# An antibody Fv against a fungal CFEM domain

The starting design is an antibody Fv that sits across the helices of a CFEM domain-containing protein from Hypocreomycetidae. All structures here are computed, and every change in binding reflects a model's assessment of the interface rather than a measurement.

Target: MHFTAAIVAFCAIAVSAQDLSNLPMCAQPCFKEKFSLSGCKDQSDYACLCQSKDYLNAVTDCVMGDCPIPDALATRQWAADKCKAAGHPI

Starting design: VH: QVQLVQSGAEVKKPGSSVKVSCKASGGSFSYYFYGWVRQAPGQGLEWVGSVYPHSGKTNYARKFQGRVTITADKSSNIAYMELTSLRFEDTAVYYCARGPEGEGGIAKILLRILFGVWGQGTTVTVSS VL: QSALTQPPSASGSPGQSVTISCTGTYNDGVDIDLVSWYQQHAGKVPKLMIFEVSKRPSGVPDRFSGSKSGNTASLTVSGLQAEDEADYYCSSIDYINDGSVFGGGTKLTVL

Backbone model:
């Protein structure tokens, strides 16, 4: 549940991958693989990602198919928390 | 508005199989879980299993593991439940159901365990 | 032999309130915070009345309400009417089967 967001300039490639560390393993590919549908420039730009209906729908469908119920529910809570923190509650 | 229309009543002998269909119309098919729930005469509701047509992911109640197969045909918008090695105790009305209309995005995950739209039911009678 | 336990029957007079209980624990594989309630009139298909303990789908009258305390969810029907006579089922997640489970049902009689 806890993670520290990388705010520092050296967070290019590795930091974007680490933003998924508290996400269930079955859901992590869903967020990574659907990113191209978001229209966003950066995988850690939650303000952009949380406003992309196409991205959120695609991730949801992926999680519905790839995750058992407890992990799907944890993913829902994780996404809700991320989007609330970014100022765009979902 | 989505409607679920099921195949007609079946009379089967013990030891045989039945395959019930559930056609969805008037809405999205692939992106909802379709559950199968049965009800024996005078008894309560019993969850049998479900399918997510987009991925083909299935889940079955332990009681039916090995005897039930649930499938979905995305091209025709039909979900199927096949039950094999039928017993007298399998006599029931079999319903298909899916989540209510509404929530998109990540909130839709809760619809996986909710049954807001129901088919009319298919009576399966197992008798010798 | 459901992980969700309901009384087999309940009754009340017109205009009264009736509460139907649904009990289950996490150790039984269920989550009382995810309880939904279904109404089934004789010969009809079930209808979703309450989800997530206390939320009503559009079109369900507010005299149907849900709550929880401890390991028990409750459906309360206030202002009881003759048409409320039906079977009522609670349902929730089943973590063991990665699916859903229904309680045994409660036959509500309007006296």
């Amino acid at each position: 549940m806890h993670f520290t967001a990388a705010i520092v300039a050296f967070c290019a490639i590795a930091v974007s991958a680490q933003d998924l560390s508290n996400l269930p393993m079955c859901a992590q590919p869903c967020f990574k693989e659907k990113f191209s549908l978001s229209g966003c420039k950066d995988q850690s730009d939650y303000a952009c990602l949380c406003q992309s209906k196409d991205y959120l729908n695609a991730v949801t469908d992926c999680v519905m198919g790839d995750c058992p119920i407890p992990d799907a529910l944890a993913t829902r809570q994780w996404a809700a928390d991320k989007c609330k923190a970014a100022g765009h509650p979902i | 508005q989505v409607q679920l229309v099921q195949s007609g009543a079946e009379v089967k002998k013990p030891g045989s199989s039945v395959k019930v269909s559930c056609k969805a119309s008037g809405g999205s098919f692939s992106y909802y879980f379709y559950g199968w729930v049965r009800q024996a005469p005078g008894q309560g509701l019993e969850w049998v299993g479900s399918v997510y047509p987009h991925s083909g992911k299935t889940n079955y109640a332990r009681k039916f593991q090995g005897r039930v197969t649930i499938t979905a045909d995305k091209s025709s918008n039909i979900a199927y439940m096949e039950l094999t090695s039928l017993r007298f105790e399998d006599t029931a009305v079999y319903y298909c159901a899916r989540g209510p209309e509404g929530e998109g995005g990540i909130a839709k995950i809760l619809l996986r365990i909710l049954f807001g739209v129901w088919g009319q039911g298919t009576t399966v009678t197992v008798s010798s | 032999q459901s992980a969700l336990t309901q009384p087999p029957s309940a009754s009340g007079s017109p205009g009264q309130s009736v509460t139907i209980s649904c009990t289950g624990t996490y150790n039984d594989g269920v989550d009382i915070d995810l309880v939904s309630w279904y109404q089934q009139h004789a010969g009809k298909v079930p209808k979703l009345m309450i989800f997530e303990v206390s939320k009503r789908p559009s079109g369900v009258p507010d005299r149907f309400s849900g709550s929880k305390s401890g390991n028990t969810a409750s459906l309360t029907v206030s202002g009881l009417q003759a048409e409320d006579e039906a079977d009522y089922y609670c349902s929730s997640i089943d973590y063991i089967n990665d699916g859903s489970v229904f309680g045994g049902g409660t036959k509500l009689t309007v006296l």

Residues are numbered sequentially along each chain. Heavy-chain CDR-H3 lies over target T60, M64, L73 and R76, while CDR-H1 and CDR-H2 meet the stretch from D61 to G65. Light-chain CDR-L3 covers target P68 to P70, and CDR-L2 reaches R76.

## The helical face and the P68–P70 turn

Heavy-chain S55 grazes target G65, the G105 backbone hydrogen-bonds to target N57 and T60, and I109 rests against target V63, M64, A72 and L73. Is the S55N/G105A/I109V variant predicted to be a poorer binder? No, it is about equivalent, and the starting design stays. N55 bonds to the G65 backbone and A105 reaches L56, but the N57 bond goes and V109 gives up V63 and M64. Gains and losses may cancel.

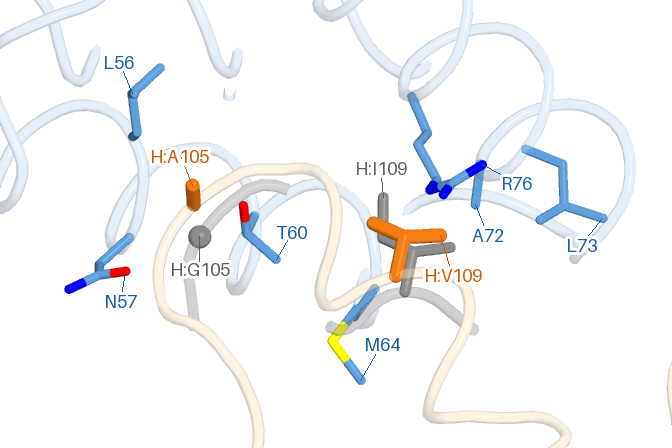
Heavy-chain I109V and G105A near target L56, T60, M64 and L73, with old side chains gray, new ones orange and the target blue. Dashes in these pictures mark polar contacts in a single prediction; the text counts only contacts that most of the models share.

Light-chain Y95 leans on target P70. Does Y95P make the binder stick better? Yes, predicted binding improves greatly, and this becomes the best design so far. P95 hardly reaches P70, but light-chain D98 now nestles against target I69. Proline restricts the backbone and may hold CDR-L3 in a favorable shape.

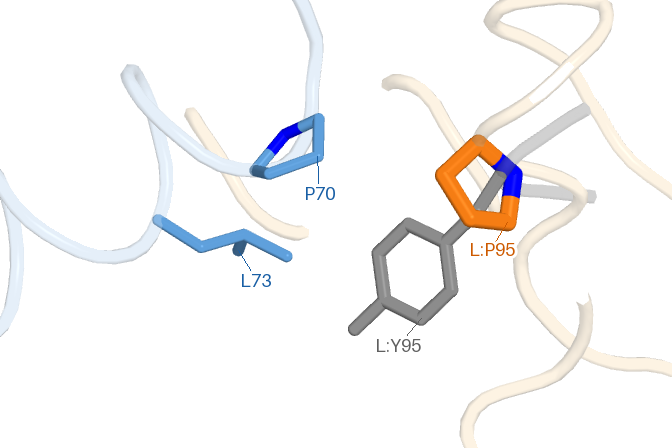
Light-chain Y95P beside target P70 and L73.

Heavy-chain I106 contacts target T60, R76, A79 and I90, while light-chain L34 and G99 brush target L73 and I69, respectively. What happens to predicted affinity with heavy-chain I106R/light-chain L34K/G99K? It falls sharply, and the model cannot place the binder reliably. Added positive charges near greasy surfaces and R76 are a plausible cause, though no single mutation can be blamed.

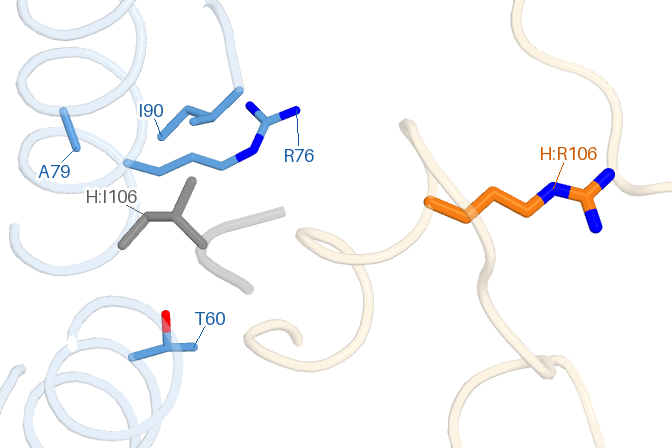
Heavy-chain I106R near target T60, R76, A79 and I90, with the variant laid onto the earlier design's pose.

Light-chain D98 touches target P68 and I69 and hydrogen-bonds to the I69 backbone. Does predicted binding go down after D98V? Yes, steeply, and no dependable pose emerges. Valine's side chain cannot accept a hydrogen bond, which probably removes an anchor.

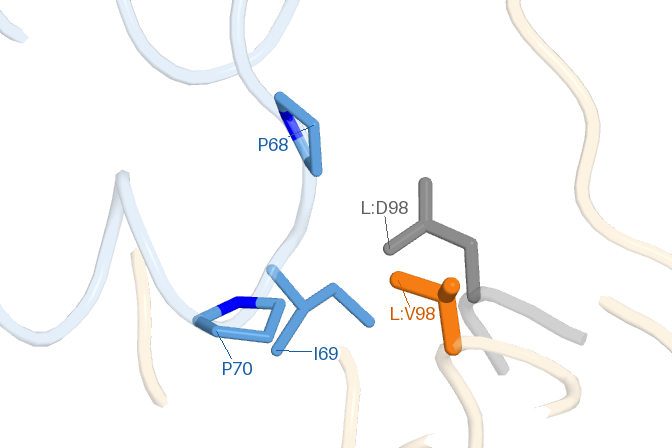
Light-chain D98V beside target P68, I69 and P70.

Is light-chain D98E, at that same contact with the target backbone, expected to be a poorer binder? Yes, it is poorer. Glutamate keeps the hydrogen bond and the P68 contact but no longer lies against I69. The site seems to favor aspartate's shorter reach as well as its chemistry.

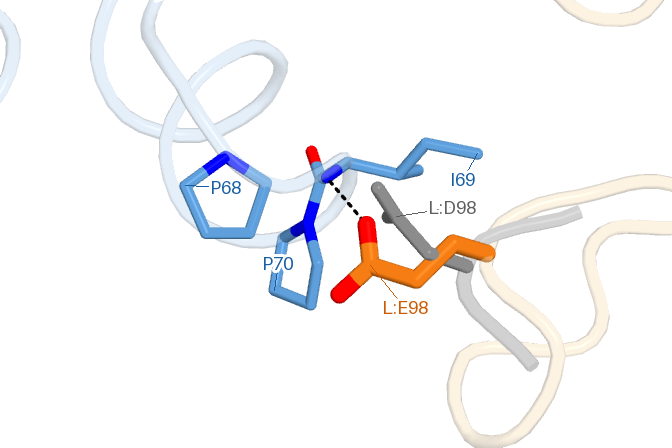
Light-chain D98E beside target P68, I69 and P70.

## Around D61, M64 and R76

Heavy-chain Y31 rests on target D61. Does Y31R improve predicted binding? No, it stays roughly where it was, so tyrosine remains. Arginine adds a salt bridge to D61, but the cost of shedding water may offset that gain.

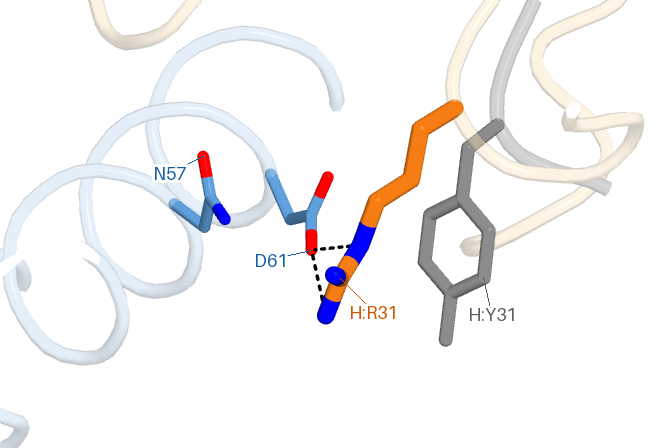
Heavy-chain Y31R near target N57 and D61.

Heavy-chain R112 lies across target M64 and I69 and hydrogen-bonds to the backbone of target C67. What does R112M do to computed affinity? It rises greatly, giving a new best design so far. Methionine loses the bond, keeps M64 and I69, and adds A72. This hydrophobic patch likely suits a flexible, uncharged side chain better than a charged one.

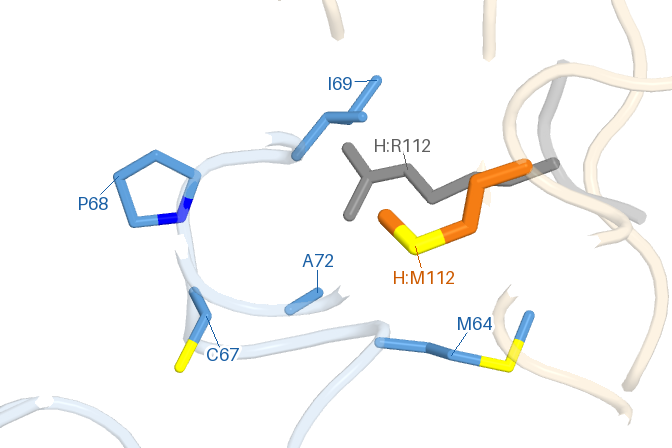
Heavy-chain R112M among target M64, C67, I69 and A72.

Heavy-chain I106 touches target A79 and I90, and its backbone bonds to target T60. Does modelled binding drop with I106G? Yes, it drops. Glycine makes a backbone bond to R76 but loses all those earlier contacts, suggesting that a side chain is needed to fill this space and steady the loop.

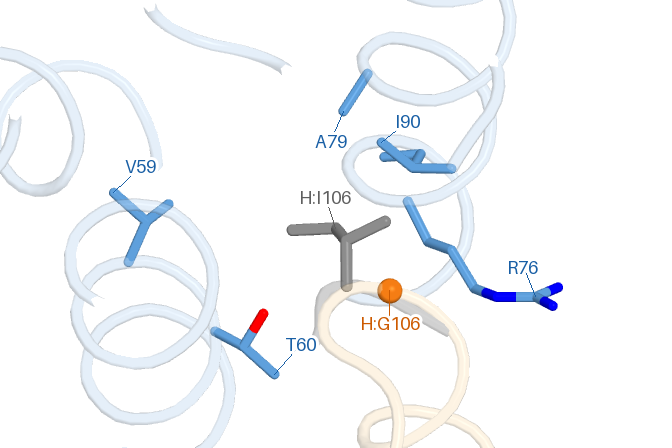
Heavy-chain I106G near target T60, R76, A79 and I90.

Heavy-chain L110 meets target R76, light-chain D98 holds the target I69 backbone, and light-chain G99 skims I69. Is heavy-chain L110F/light-chain D98W/G99A predicted to bind more poorly? Yes, far more poorly. F110 still meets R76, A99 makes no lasting contact, and W98 covers P68 and P70 without the hydrogen bond. Losing aspartate fits the earlier results, although the other mutations may contribute.

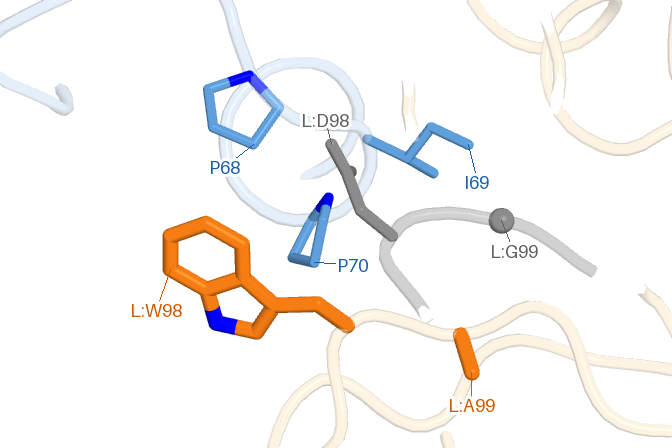
Light-chain D98W and G99A beside target P68, I69 and P70.

Heavy-chain I109 is surrounded by target V63, M64, A72, L73 and R76. Is I109D expected to tighten binding? No, it makes binding much worse. Aspartate forms a salt bridge with R76 but abandons the hydrophobic residues, and heavy-chain G105 and I106 lose their backbone bonds to the target. One ion pair apparently cannot replace a well-filled pocket.

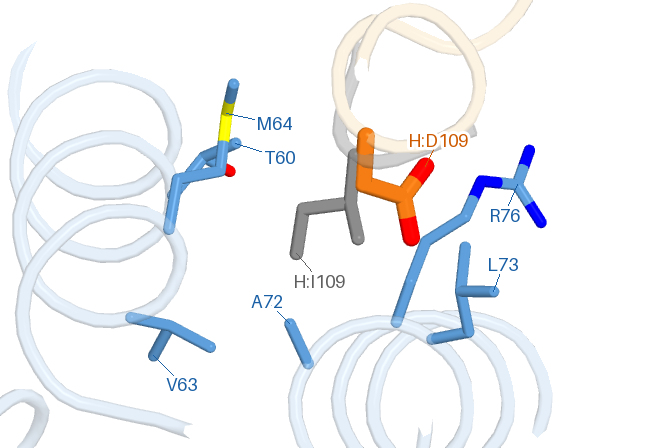
Heavy-chain I109D among target V63, M64, A72, L73 and R76.

Heavy-chain Y52 hydrogen-bonds to target D61 and covers M64 and G65. How does predicted affinity respond to Y52L? It falls. Leucine retains only M64, so tyrosine's hydroxyl and broad ring probably both help.

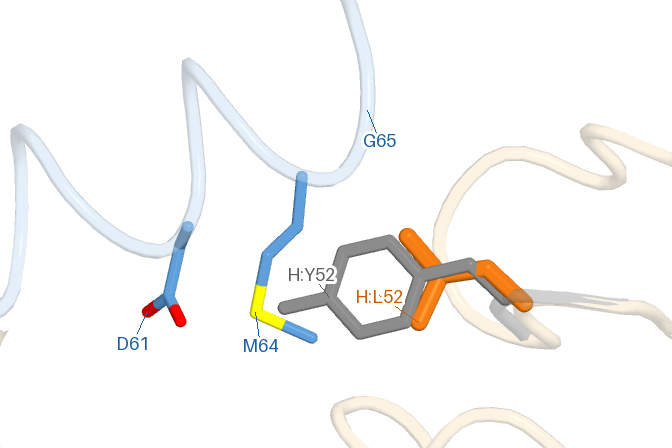
Heavy-chain Y52L beside target D61, M64 and G65.

Light-chain E52 forms a salt bridge with target R76. Does computed binding go down after E52Y? No, it stays level, and glutamate is kept. Tyrosine finds no stable contact, but light-chain K55 also ceases to sit near the like-charged R76, which may compensate.

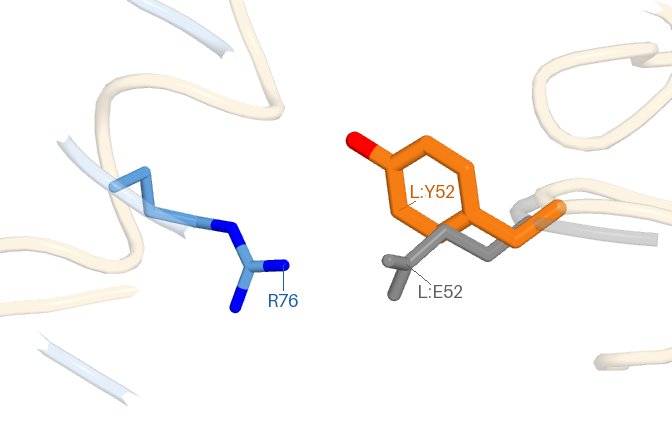
Light-chain E52Y near target R76.

Heavy-chain S55 grazes target G65, I106 contacts target T60, A79 and I90, and I109 fills the hydrophobic pocket. Is S55V/I106L/I109R a poorer binder in the model? Yes, much poorer. V55 meets D61, L106 meets L56, and R109 bonds to N57, indicating a shifted pose. Charge at heavy-chain position 109 is a likely culprit given I109D, but it is not isolated here.

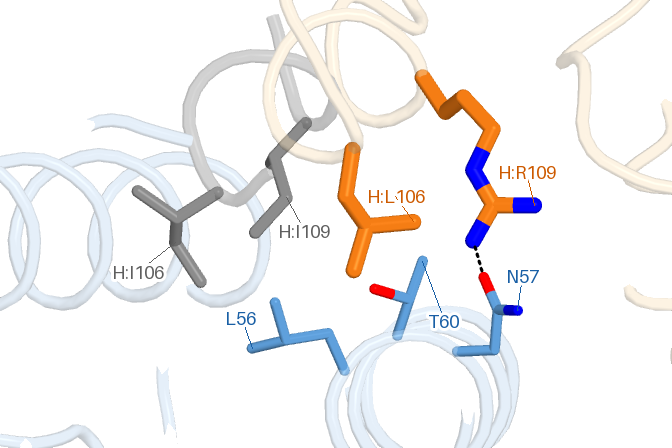
Heavy-chain I109R and I106L near target L56, N57 and T60, with the old binder laid onto the new pose.

## The edges of the interface

The backbone of heavy-chain A107 hydrogen-bonds to target R76. Does A107G improve predicted binding? No, it changes little, and the variant is set aside. Glycine only brushes R76, so neither the bond nor the methyl group seems essential.

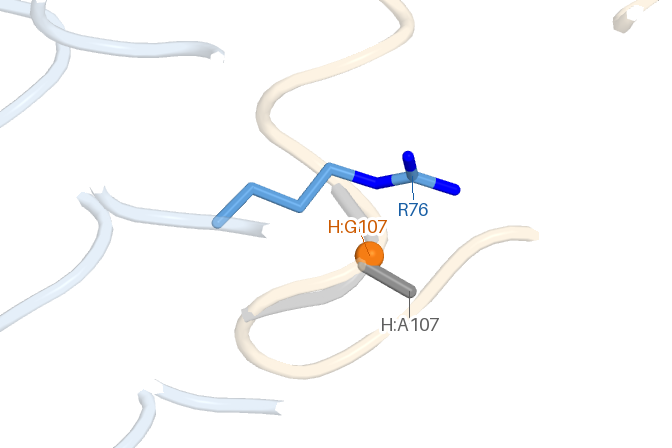
Heavy-chain A107G beside target R76.

Heavy-chain H54 just reaches target D61, K57 touches target G65 and bonds to the C67 backbone, and A107 bonds to target R76. What happens to predicted affinity with H54S/K57R/A107G? It rises, making this the best design so far. S54 hydrogen-bonds to D61, R57 bonds to the backbones of both M64 and C67, and G107 keeps the R76 bond. Heavy-chain K108 loses its contacts, including a D61 salt bridge. Since A107G alone changed little, the CDR-H2 pair probably supplies the gain.

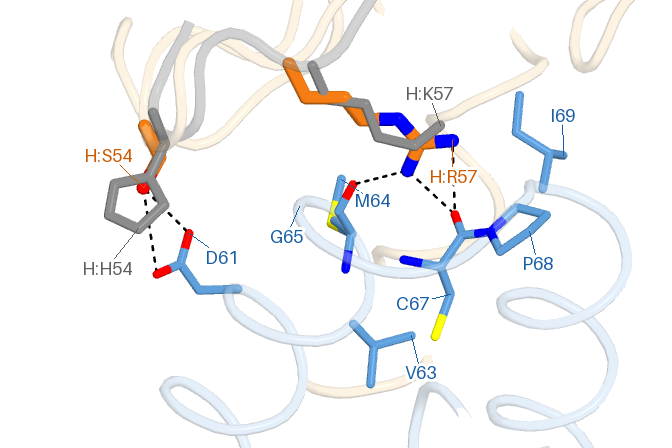
Heavy-chain K57R and H54S near target D61, M64, G65 and C67.

Heavy-chain I106 now touches target R76, A79 and I90 while bonding to T60. Does I106V lower modelled binding? No, it stays level, and isoleucine remains. Valine loses R76 but preserves the rest, so a smaller branched side chain appears sufficient.

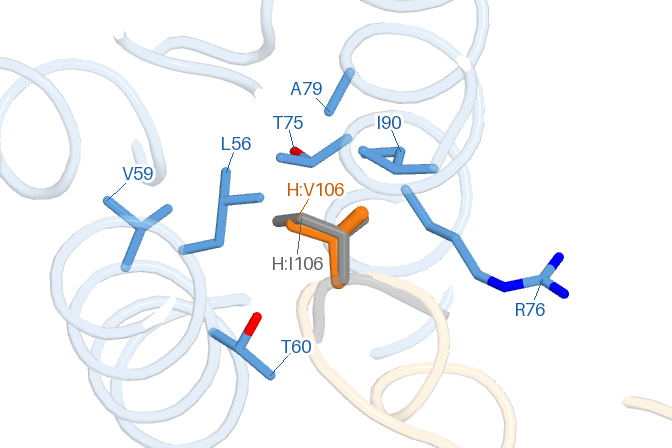
Heavy-chain I106V near target T60, R76, A79 and I90.

Heavy-chain G105 holds target T60 through its backbone. Is G105Y predicted to be a poorer binder? No, it is equivalent and is not carried forward. Tyrosine keeps the bond and spreads over target K53, L56 and N57. There is room here, but covering this rim seems to earn little.

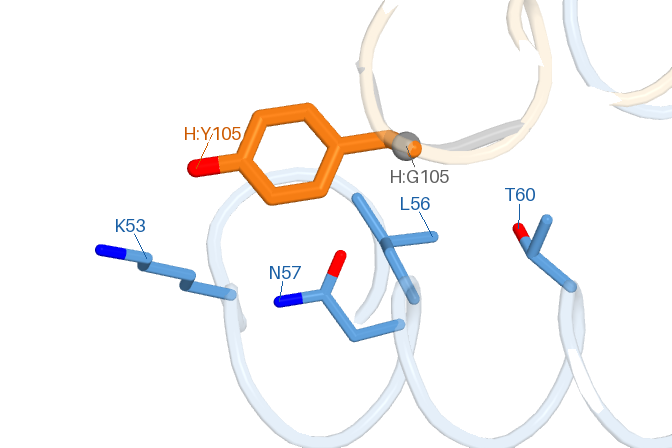
Heavy-chain G105Y beside target K53, L56, N57 and T60.

Light-chain I32 has no consistent contact with the target. Is I32W expected to make the binder stick better? No, binding stays about the same, and the design is unchanged. Tryptophan makes no lasting contact either, probably because the position lies too far away.

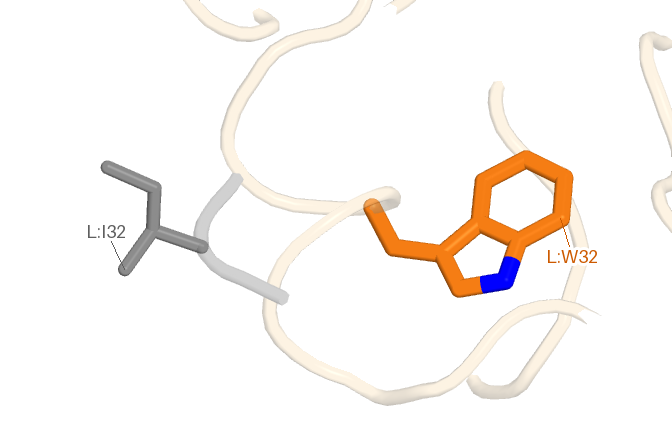
Light-chain I32W, with the old binder laid onto the new pose and no target residue close enough to draw.

## What this target wants from a binder

The best design overall carries heavy-chain H54S/K57R/A107G/R112M and light-chain Y95P. It has a confidently modelled interface and is predicted to bind far better than the starting design.

Final design: VH: QVQLVQSGAEVKKPGSSVKVSCKASGGSFSYYFYGWVRQAPGQGLEWVGSVYPSSGRTNYARKFQGRVTITADKSSNIAYMELTSLRFEDTAVYYCARGPEGEGGIGKILLMILFGVWGQGTTVTVSS VL: QSALTQPPSASGSPGQSVTISCTGTYNDGVDIDLVSWYQQHAGKVPKLMIFEVSKRPSGVPDRFSGSKSGNTASLTVSGLQAEDEADYYCSSIDPINDGSVFGGGTKLTVL

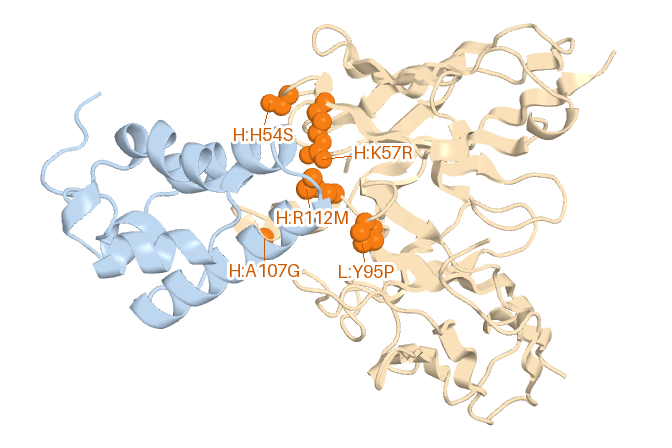
The whole final complex, with the target pale blue, the binder pale orange and side chains that differ from the start as orange spheres.

The predictions favor a hydrophobic center. Heavy-chain I109 and M112 cover the target patch formed by V63, M64, I69, A72 and L73, while isoleucine or valine at heavy-chain position 106 reaches A79 and I90.

Around that center, they favor well-placed hydrogen bonds: light-chain D98 to the target I69 backbone, heavy-chain Y52 to target D61, and, as a pair, heavy-chain S54 and R57 to D61 and the nearby backbone. Proline is preferred to tyrosine at light-chain position 95, perhaps for loop shape.

The predictions argue against charge in the hydrophobic center, stripping the side chain from heavy-chain I106, and replacing light-chain D98 or heavy-chain Y52. An extra salt bridge or added bulk at the rim brings little expected benefit.